Designing a nanobody against a DUF3310 domain-containing protein

The target is a DUF3310 domain-containing protein from the Terrabacteria group of bacteria, possibly one domain of it. The site is mostly helical, with a neighbouring loop, and mixes hydrophobic side chains with polar and charged ones. Every structure and binding effect described here comes from computation, and none from measurement.

Target sequence: MTDNINHPEHYESGPYECILLTEKCSFNVGNMIKYVWRHRLKNHPVEDLQKALWYARRAKEDSEAFGPCRRAFRYTSNMDTGTFEWPGTDFKTLLNIKKNFCQTPAEKQFYDALMTENSDKAIEALETLIKEAEQ

Starting nanobody: QVQLQESGGGLVQAGGSLRLSCAASGTTLSRYYNGWYRQAPGKERELVAGILYNGSINYADSVKSRFTISRDNAKNTVYLQMNSLKPEDTAVYYCAAIYLGPRIISYWGQGTQVTVSS

Computed backbone of the complex, before any changes:
């Protein structure tokens, strides 16, 4: 037996499970993040990125936050037990880590836009990602 | 009680080297994302380098090729080797252990000052 491990493939998806980000967001913003996250892991990266862009535009049209929604608010912030606390939410902590595992500047720009909940910059990064994936 | 203790900071001339250490007690560091963060006066704290529980490593662009993160599981210690130091590297450096589960749990050290003179 050379493989005793019977788990899902977590390494394909990045430094943690994408649901840790998406579960904190609206349906549209969560799906945008999901399709950006997985586009390198699937056979159809351009299609995934186009889906992400569709959800991003829908979220912006509906004036949805490009960050945590109300039902994901702040209850987890009370679990920090360290001697010195980093200011911010679990969402920003996760983004900071994910950003540093990104392979291209456009991927970093996408997650950076979410750090400031900037819908225009997120969409701009998505358009760049799509252009790069079409090449 | 989980505690993280940084050491190895100090004053160094530009071009010099320092090695930071972060020793942990009360937990096993290899279960966490172990990160080095830094904060200069008037700036936000930024991630400098990290090592994931599975050994994958990341660096901020500003420190790539100059800094090396490593973890010694036997000593329960994370290190940051800093070479070719620049005045822009001047900051308080913090060690973090971050559990990336369904709930995020973060432990932080007190910080160690690094000052790079020109």
């Amino acid at each position: 037996m050379t493989d005793n491990i019977n788990h899902p493939e977590h390494y394909e998806s990045g430094p943690y499970e994408c649901i840790l980000l998406t579960e904190k967001c609206s349906f549209n913003v969560g799906n945008m993040i999901k399709y950006v996250w997985r586009h390198r892991l699937k056979n159809h990266p351009v299609e995934d990125l186009q889906k992400a862009l569709w959800y991003a535009r829908r979220a912006k049209e509906d004036s949805e936050a490009f960050g945590p929604c109300r039902r994901a608010f702040r209850y987890t912030s009370n679990m920090d037990t360290g001697t010195f606390e980093w200011p911010g939410t679990d969402f920003k902590t996760l983004l900071n880590i994910k950003k540093n595992f990104c392979q291209t500047p456009a991927e970093k720009q996408f997650y950076d836009a979410l750090m400031t909940e900037n819908s225009d910059k997120a969409i701009e990064a998505l358009e760049t990602l799509i252009k790069e994936a079409e090449q | 009680q989980v505690q993280l203790q940084e050491s190895g900071g100090g004053l160094v001339q530009a071009g010099g080297s320092l090695r930071l250490s972060c020793a942990a007690s009360g937990t096993t560091l290899s279960r966490y994302y172990n990160g080095w963060y830094r904060q200069a006066p008037g700036k936000e704290r930024e991630l400098v380098a990290g090592i994931l529980y599975n050994g994958s490593i990341n660096y901020a662009d500003s420190v790539k090729s100059r800094f090396t993160i490593s973890r010694d599981n036997a000593k329960n210690t994370v290190y940051l080797q800093m070479n070719s130091l620049k005045p822009e590297d001047t900051a308080v450096y913090y060690c973090a252990a971050i559990y990336l589960g369904p709930r995020i749990i973060s432990y932080w050290g007190q910080g160690t000052q690094v000052t790079v003179s020109s």

Residues are numbered sequentially along each chain, without an antibody numbering scheme. The nanobody initially rests Tyr33 (in its CDR1 loop) and Leu47 (framework) on target Ile97, while its framework Asp61 forms a salt bridge with target Lys108. CDR2 and CDR3 supply the other contacts. Each variant is built from and compared with the best design so far, called the template, and all replacements are in the nanobody.

The first variant changes isoleucine 57 to methionine, at a CDR2 position that grazes target Phe101. The replacement is predicted to be tolerated, without real gain, so the template stays. Met57 remains peripheral. The pose shifts and the nanobody's Ile104 backbone gains a hydrogen bond to target Asp90, which is evidently no guarantee of improvement.

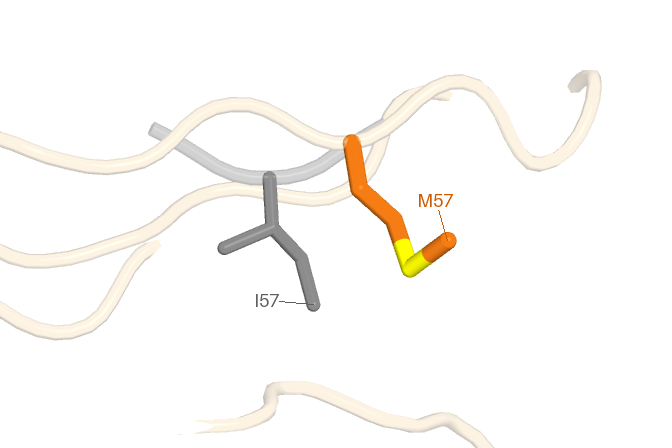
Isoleucine 57 to methionine, with old side chains gray, new ones orange and target residues blue in the close-ups, though none is near enough to draw here. The close-ups each come from a single predicted structure, whose polar contacts are dashed; the text goes by what most predictions agree on, which may be fewer bonds.

Next come leucine 52 to isoleucine and asparagine 58 to serine, both in CDR2. Leu52 lies against target Pro15, and Asn58 against target Asn100 and Phe101. The modelled interaction gets stronger, and this becomes the template. In a shifted pose, both positions keep their partners, Ile52 also reaches target Phe101, and the hydrogen bond to target Asp90 appears. A differently branched hydrophobe and a smaller polar residue may seat the loop better, though their contributions cannot be separated.

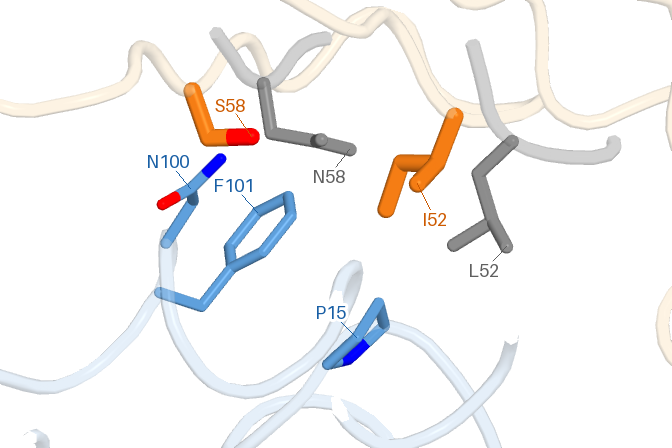
Leucine 52 to isoleucine and asparagine 58 to serine, with target Pro15, Asn100 and Phe101.

Tyrosine 33 to lysine is then paired with isoleucine 104 to valine. Tyr33 covers target Ile97, while Ile104, in CDR3, meets target Asp90 and Leu94. The pair is predicted to be very damaging, and no reliable pose emerges. A charge beside a hydrophobic patch, a shortened side chain, or both could be responsible.

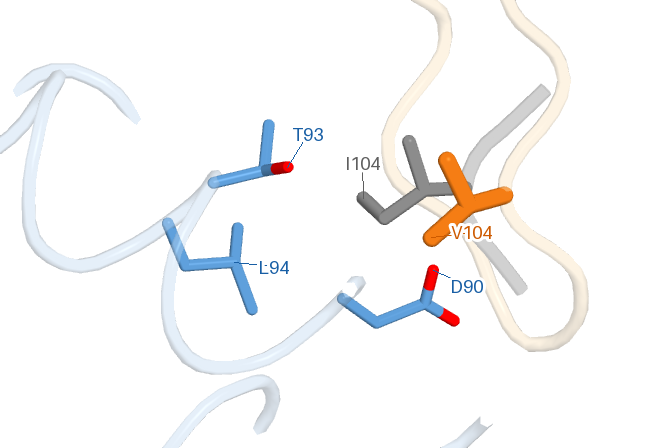
Isoleucine 104 to valine, with target Asp90, Thr93 and Leu94.

Another variant combines serine 56 to alanine with proline 102 to serine. Ser56 (CDR2) skims target Phe101, and Pro102 (CDR3) skims target Leu20, Glu23, Lys24 and Asp90. By the model, it is far less likely to bind, and its placement is uncertain. Such light contacts explain little, but proline restricts the backbone and may hold CDR3 in shape.

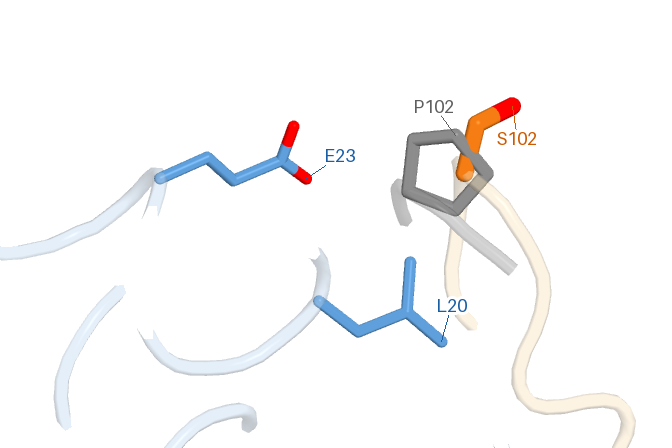
Proline 102 to serine, with target Leu20 and Glu23.

Tyrosine 59 to asparagine and arginine 103 to tryptophan alter CDR2 and CDR3 residues that brush target Asn100 and Asp90, respectively. The predicted effect is strongly negative. Asn59 keeps its faint contact, Trp103 finds no stable partner, and the pose moves, losing the hydrogen bond to target Asp90. Removing a positive charge near that acid may contribute.

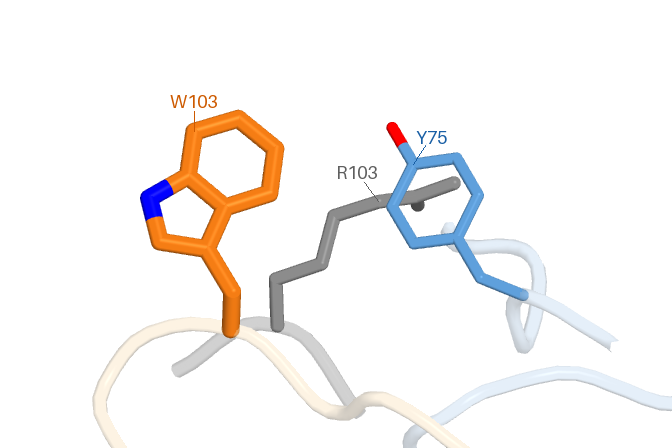
Arginine 103 to tryptophan, with target Tyr75.

Tyrosine 59 to serine, again beside target Asn100, is tested with leucine 100 to phenylalanine, where the CDR3 leucine sits against target Tyr16 and Ile97. The modelled interaction weakens. Ser59 still grazes its partner, and Phe100 adds target Leu20 and Leu94. The nanobody shifts, bringing its Tyr33 onto target Phe101 and its Tyr53 onto target His10, but losing the bond to target Asp90. More contacts need not mean a better fit.

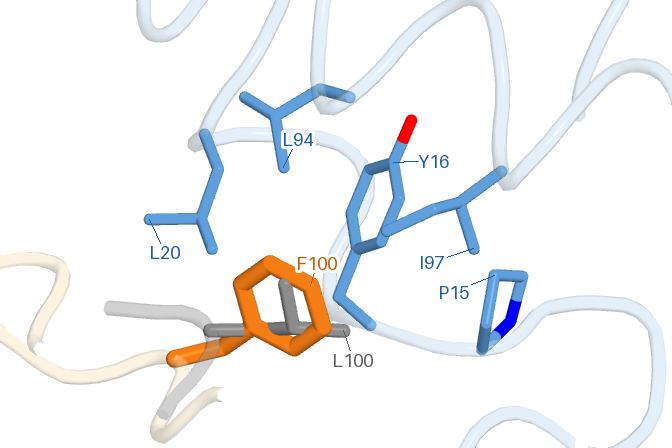
Leucine 100 to phenylalanine, with target Pro15, Tyr16, Leu20, Leu94 and Ile97.

Leucine 100 to threonine, made alone, changes that same contact with target Tyr16 and Ile97. It is predicted to be severely damaging. Thr100 retains target Tyr16 but no longer reaches Ile97, and the bond to target Asp90 disappears. Threonine is probably too short and polar to span this hydrophobic surface.

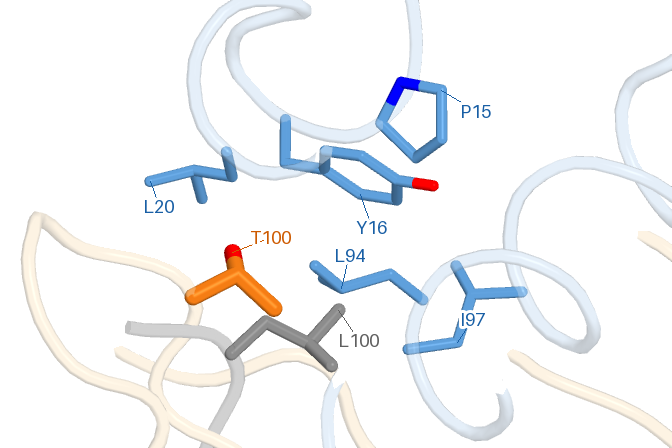
Leucine 100 to threonine, with target Tyr16, Ile97 and their neighbours.

The following variant takes isoleucine 98 to threonine and leucine 100 to isoleucine. In CDR3, Ile98 rests on target Thr93, and Leu100 on target Tyr16 and Ile97. Binding becomes much less likely in the model, which finds no convincing pose. Lost hydrophobic surface at 98 or branching closer to the backbone at 100 might spoil the fit.

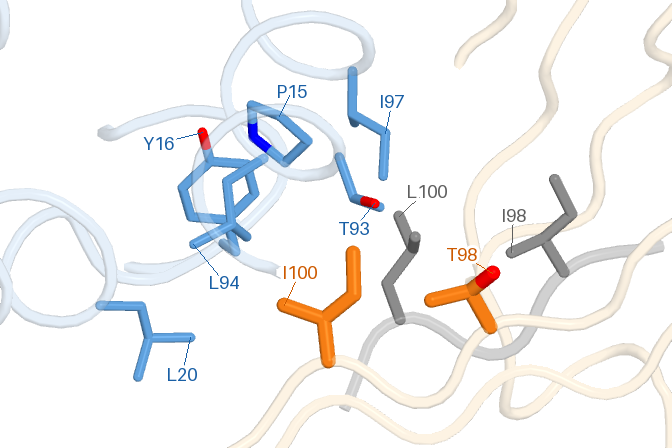
Isoleucine 98 to threonine and leucine 100 to isoleucine, with target Tyr16, Thr93 and Ile97.

Isoleucine 52 to leucine accompanies serine 58 to aspartate. Ile52 touches target Pro15 and Phe101, and Ser58 touches target Asn100 and Phe101. The predicted effect is sharply negative, with no dependable pose. Since the starting design accommodates leucine, suspicion falls on aspartate, whose charge would be costly to bury against an aromatic ring.

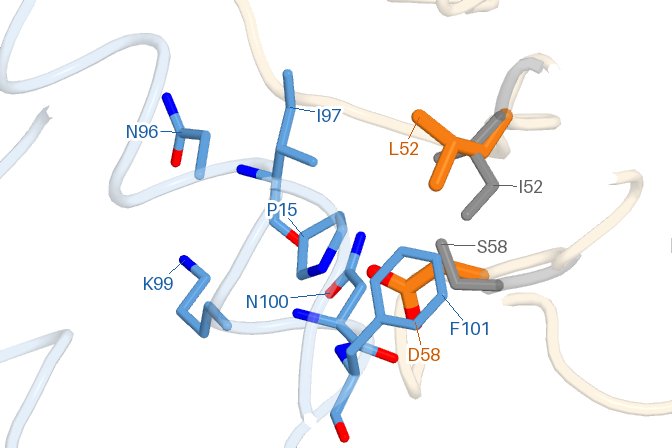
Isoleucine 52 to leucine and serine 58 to aspartate, with target Pro15, Asn100 and Phe101.

Tyrosine 59 to histidine and glycine 101 to arginine involve marginal contacts, with target Asn100 and, from CDR3, target Leu20. The modelled interaction gets much weaker. His59 has no consistent partner, and Arg101 grazes target Asn4, His7, Pro8 and Glu17. The displaced nanobody lays its Leu47 on target Asn100 and loses the bond to target Asp90. Glycine's position may lack room for a long side chain.

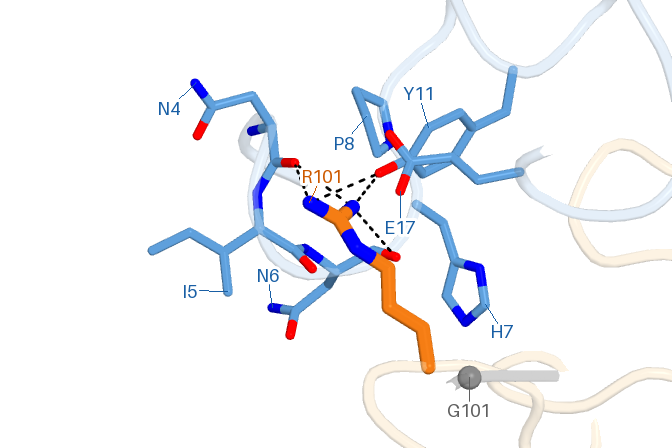
Glycine 101 to arginine, with target Asn4, His7, Pro8 and Glu17.

Tyrosine 33 to methionine comes with tyrosine 53 to leucine, replacing the ring on target Ile97 and a CDR2 ring that skims target Tyr11. The combination is predicted to be highly damaging and cannot be placed reliably. Flexible methionine may substitute poorly for a flat ring, although Leu53 could share the blame.

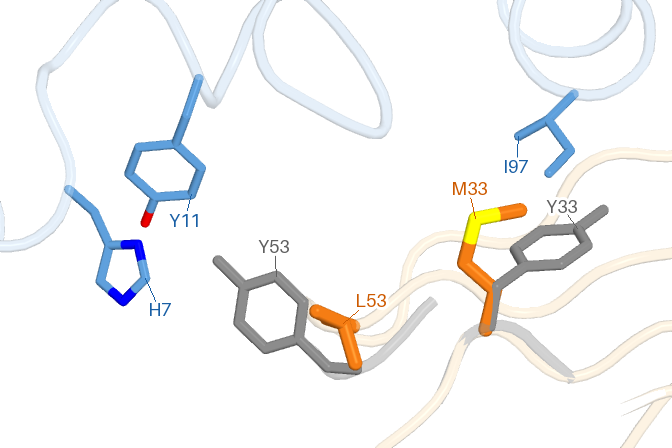
Tyrosine 33 to methionine and tyrosine 53 to leucine, with target His7, Tyr11 and Ile97.

Tyrosine 33 to phenylalanine removes only the hydroxyl from the ring on target Ile97. This is predicted to be advantageous and gives a new template. Phe33 keeps the contact, and a wholly nonpolar ring probably suits isoleucine better. The gain comes despite the nanobody's framework Lys64 now lying near the like charge of target Lys108.

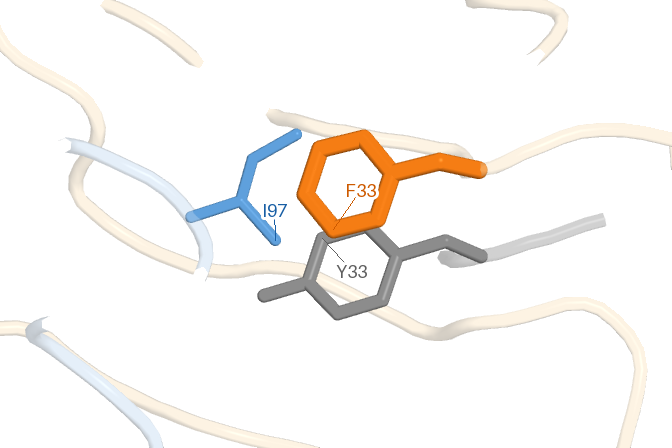
Tyrosine 33 to phenylalanine, with target Ile97.

Phenylalanine 33 to leucine and serine 58 to asparagine then change the residues on target Ile97 and on target Asn100 and Phe101. By the model, this variant is much less likely to bind, and its pose is unresolved. Asparagine is accommodated in the starting design, so losing the ring is the likelier cause.

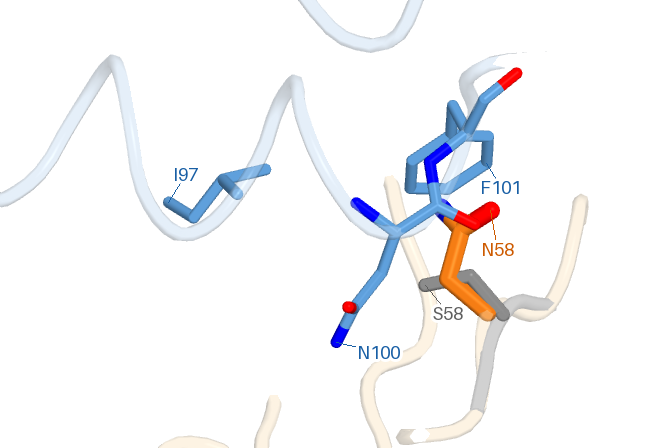
Serine 58 to asparagine, with target Ile97, Asn100 and Phe101.

Tyrosine 59 to tryptophan is combined with arginine 103 to tryptophan. Tyr59 brushes target Asn100, and Arg103 brushes target Tyr75 and Asp90. The predicted effect is negative. Both tryptophans make only glancing contact. The pose shifts, adding the nanobody's Phe33 on target Phe101 and Leu47 on target Asn100 and separating the two lysines, but the bond to target Asp90 is lost. The added bulk seems to reposition the nanobody unproductively.

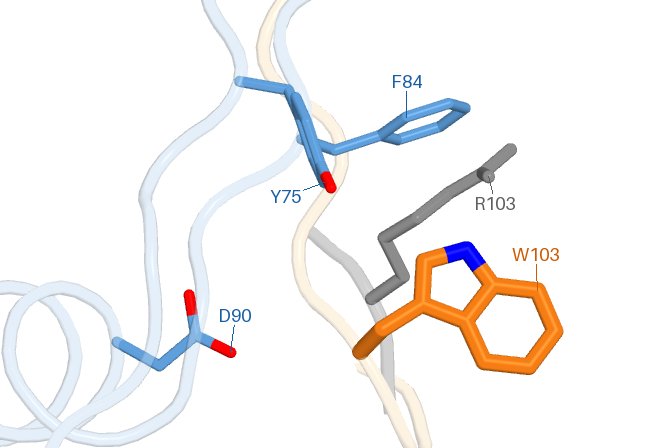
Arginine 103 to tryptophan, with target Tyr75, Phe84 and Asp90.

Tyrosine 53 to histidine joins isoleucine 57 to methionine. Tyr53 now has no regular partner, and Ile57 grazes target Phe101. The predicted effect is positive, and both enter the template. His53 likewise lacks a partner, Met57 stays peripheral, and a shift takes the nanobody's Ile52 off target Phe101. The contacts do not explain the gain. Methionine alone was neutral on an earlier template, which hints at histidine or the combination.

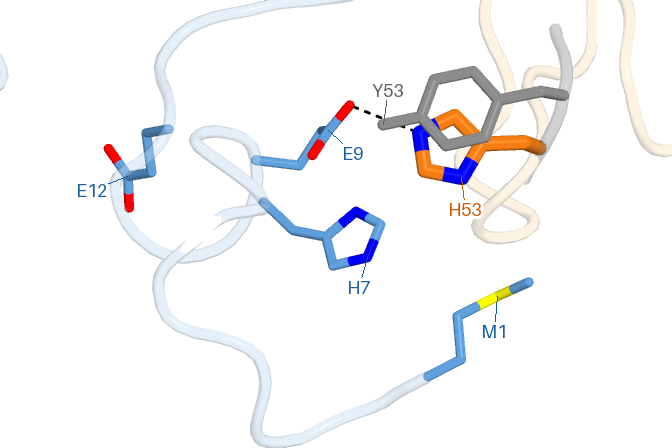
Tyrosine 53 to histidine, with target Met1, His7, Glu9 and Glu12.

Phenylalanine 33 to tyrosine restores the hydroxyl on the ring against target Ile97. The modelled interaction gets weaker. Tyr33 makes the same contact, again suggesting that a polar group is unwelcome here.

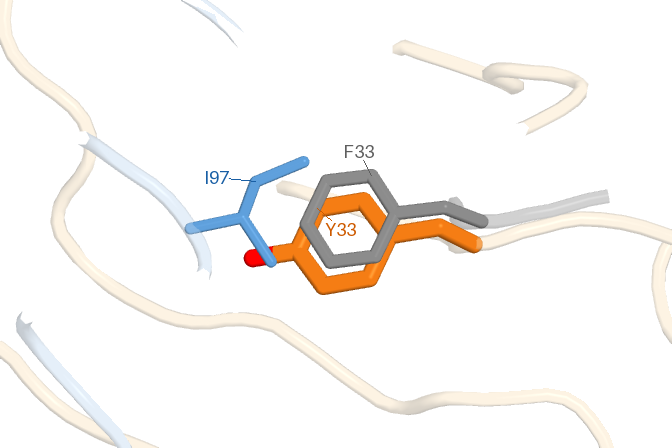
Phenylalanine 33 to tyrosine, with target Ile97.

Serine 58 to tyrosine is paired with tyrosine 59 to histidine. Ser58 lies against target Asn100 and Phe101, and Tyr59 just reaches target Asn100. The pair is predicted to be very damaging, with no trustworthy pose. A ring may not fit serine's space, though His59 also appeared in an earlier poor variant.

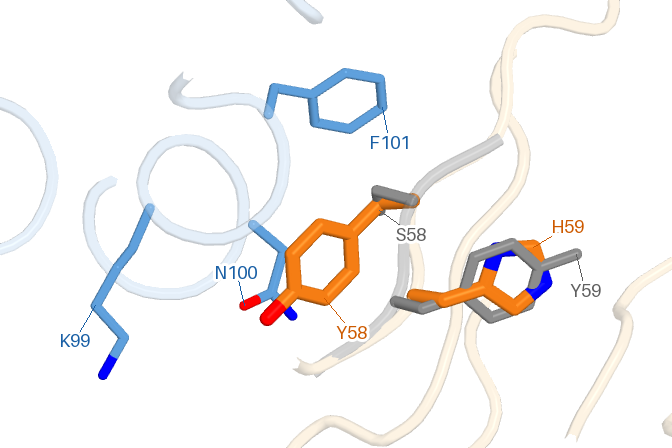
Serine 58 to tyrosine and tyrosine 59 to histidine, with target Lys99, Asn100 and Phe101.

Leucine 100 to phenylalanine returns with proline 102 to glycine. Leu100 contacts target Tyr16 and Ile97, while Pro102 skims target Leu20, Glu23, Lys24 and Asp90. The model makes binding far less likely. Phe100 again adds target Leu20 and Leu94, and Gly102 grazes only target Glu23. The shifted nanobody regains Ile52 on target Phe101 but loses the bond to target Asp90. A bulkier residue on a looser loop may misalign CDR3.

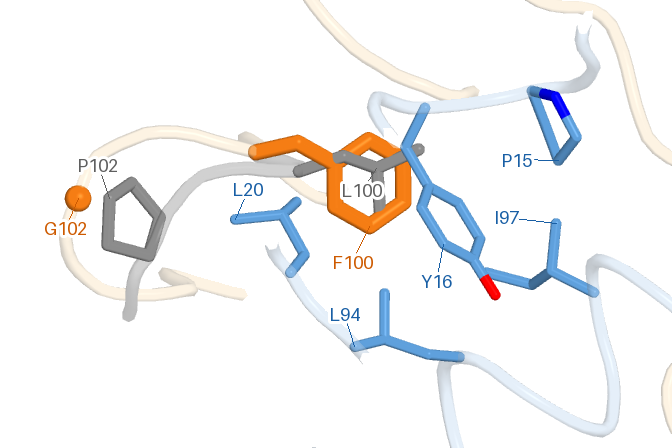
Leucine 100 to phenylalanine and proline 102 to glycine, with target Pro15, Tyr16, Leu20, Leu94 and Ile97.

The best design therefore carries the replacements Phe33, Ile52, His53, Met57 and Ser58. By the model, it is far more likely to bind than the starting nanobody, and its interface is predicted with confidence.

Final nanobody: QVQLQESGGGLVQAGGSLRLSCAASGTTLSRYFNGWYRQAPGKERELVAGIIHNGSMSYADSVKSRFTISRDNAKNTVYLQMNSLKPEDTAVYYCAAIYLGPRIISYWGQGTQVTVSS

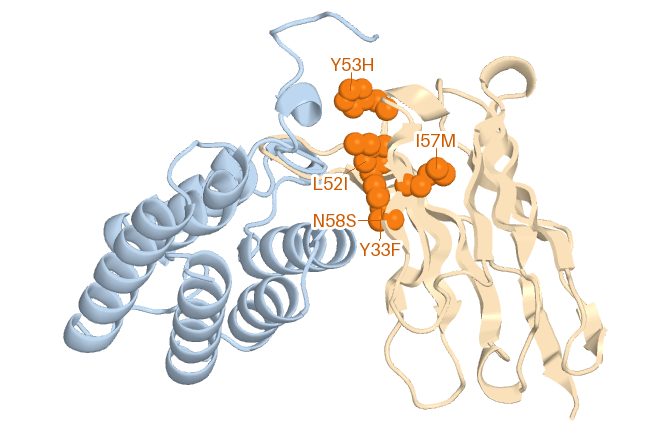
The final complex, with the target pale blue, the nanobody pale orange and side chains that differ from the start as orange spheres.

For this target, the predictions favor hydrophobic cover for its Ile97, supplied by the nanobody's Phe33, Leu47 and Leu100, the last also reaching target Tyr16. Single replacements support phenylalanine over tyrosine at 33 and leucine over threonine at 100. The favored design also places branched hydrophobes at 52, 98 and 104, against target Pro15, Thr93 and Leu94, and a small neutral residue at 58, against target Asn100 and Phe101. It keeps the Asp61 salt bridge to target Lys108 and the Ile104 backbone bond to target Asp90.

The predictions disfavor losing the ring at nanobody position 33, bulk or charge at 58, phenylalanine at 100, and replacing Tyr59, Gly101, Pro102 or Arg103. These warnings come from paired replacements, so individual blame remains uncertain. Extra contacts are poor compensation in the model when they come with the loss of the backbone bond to target Asp90.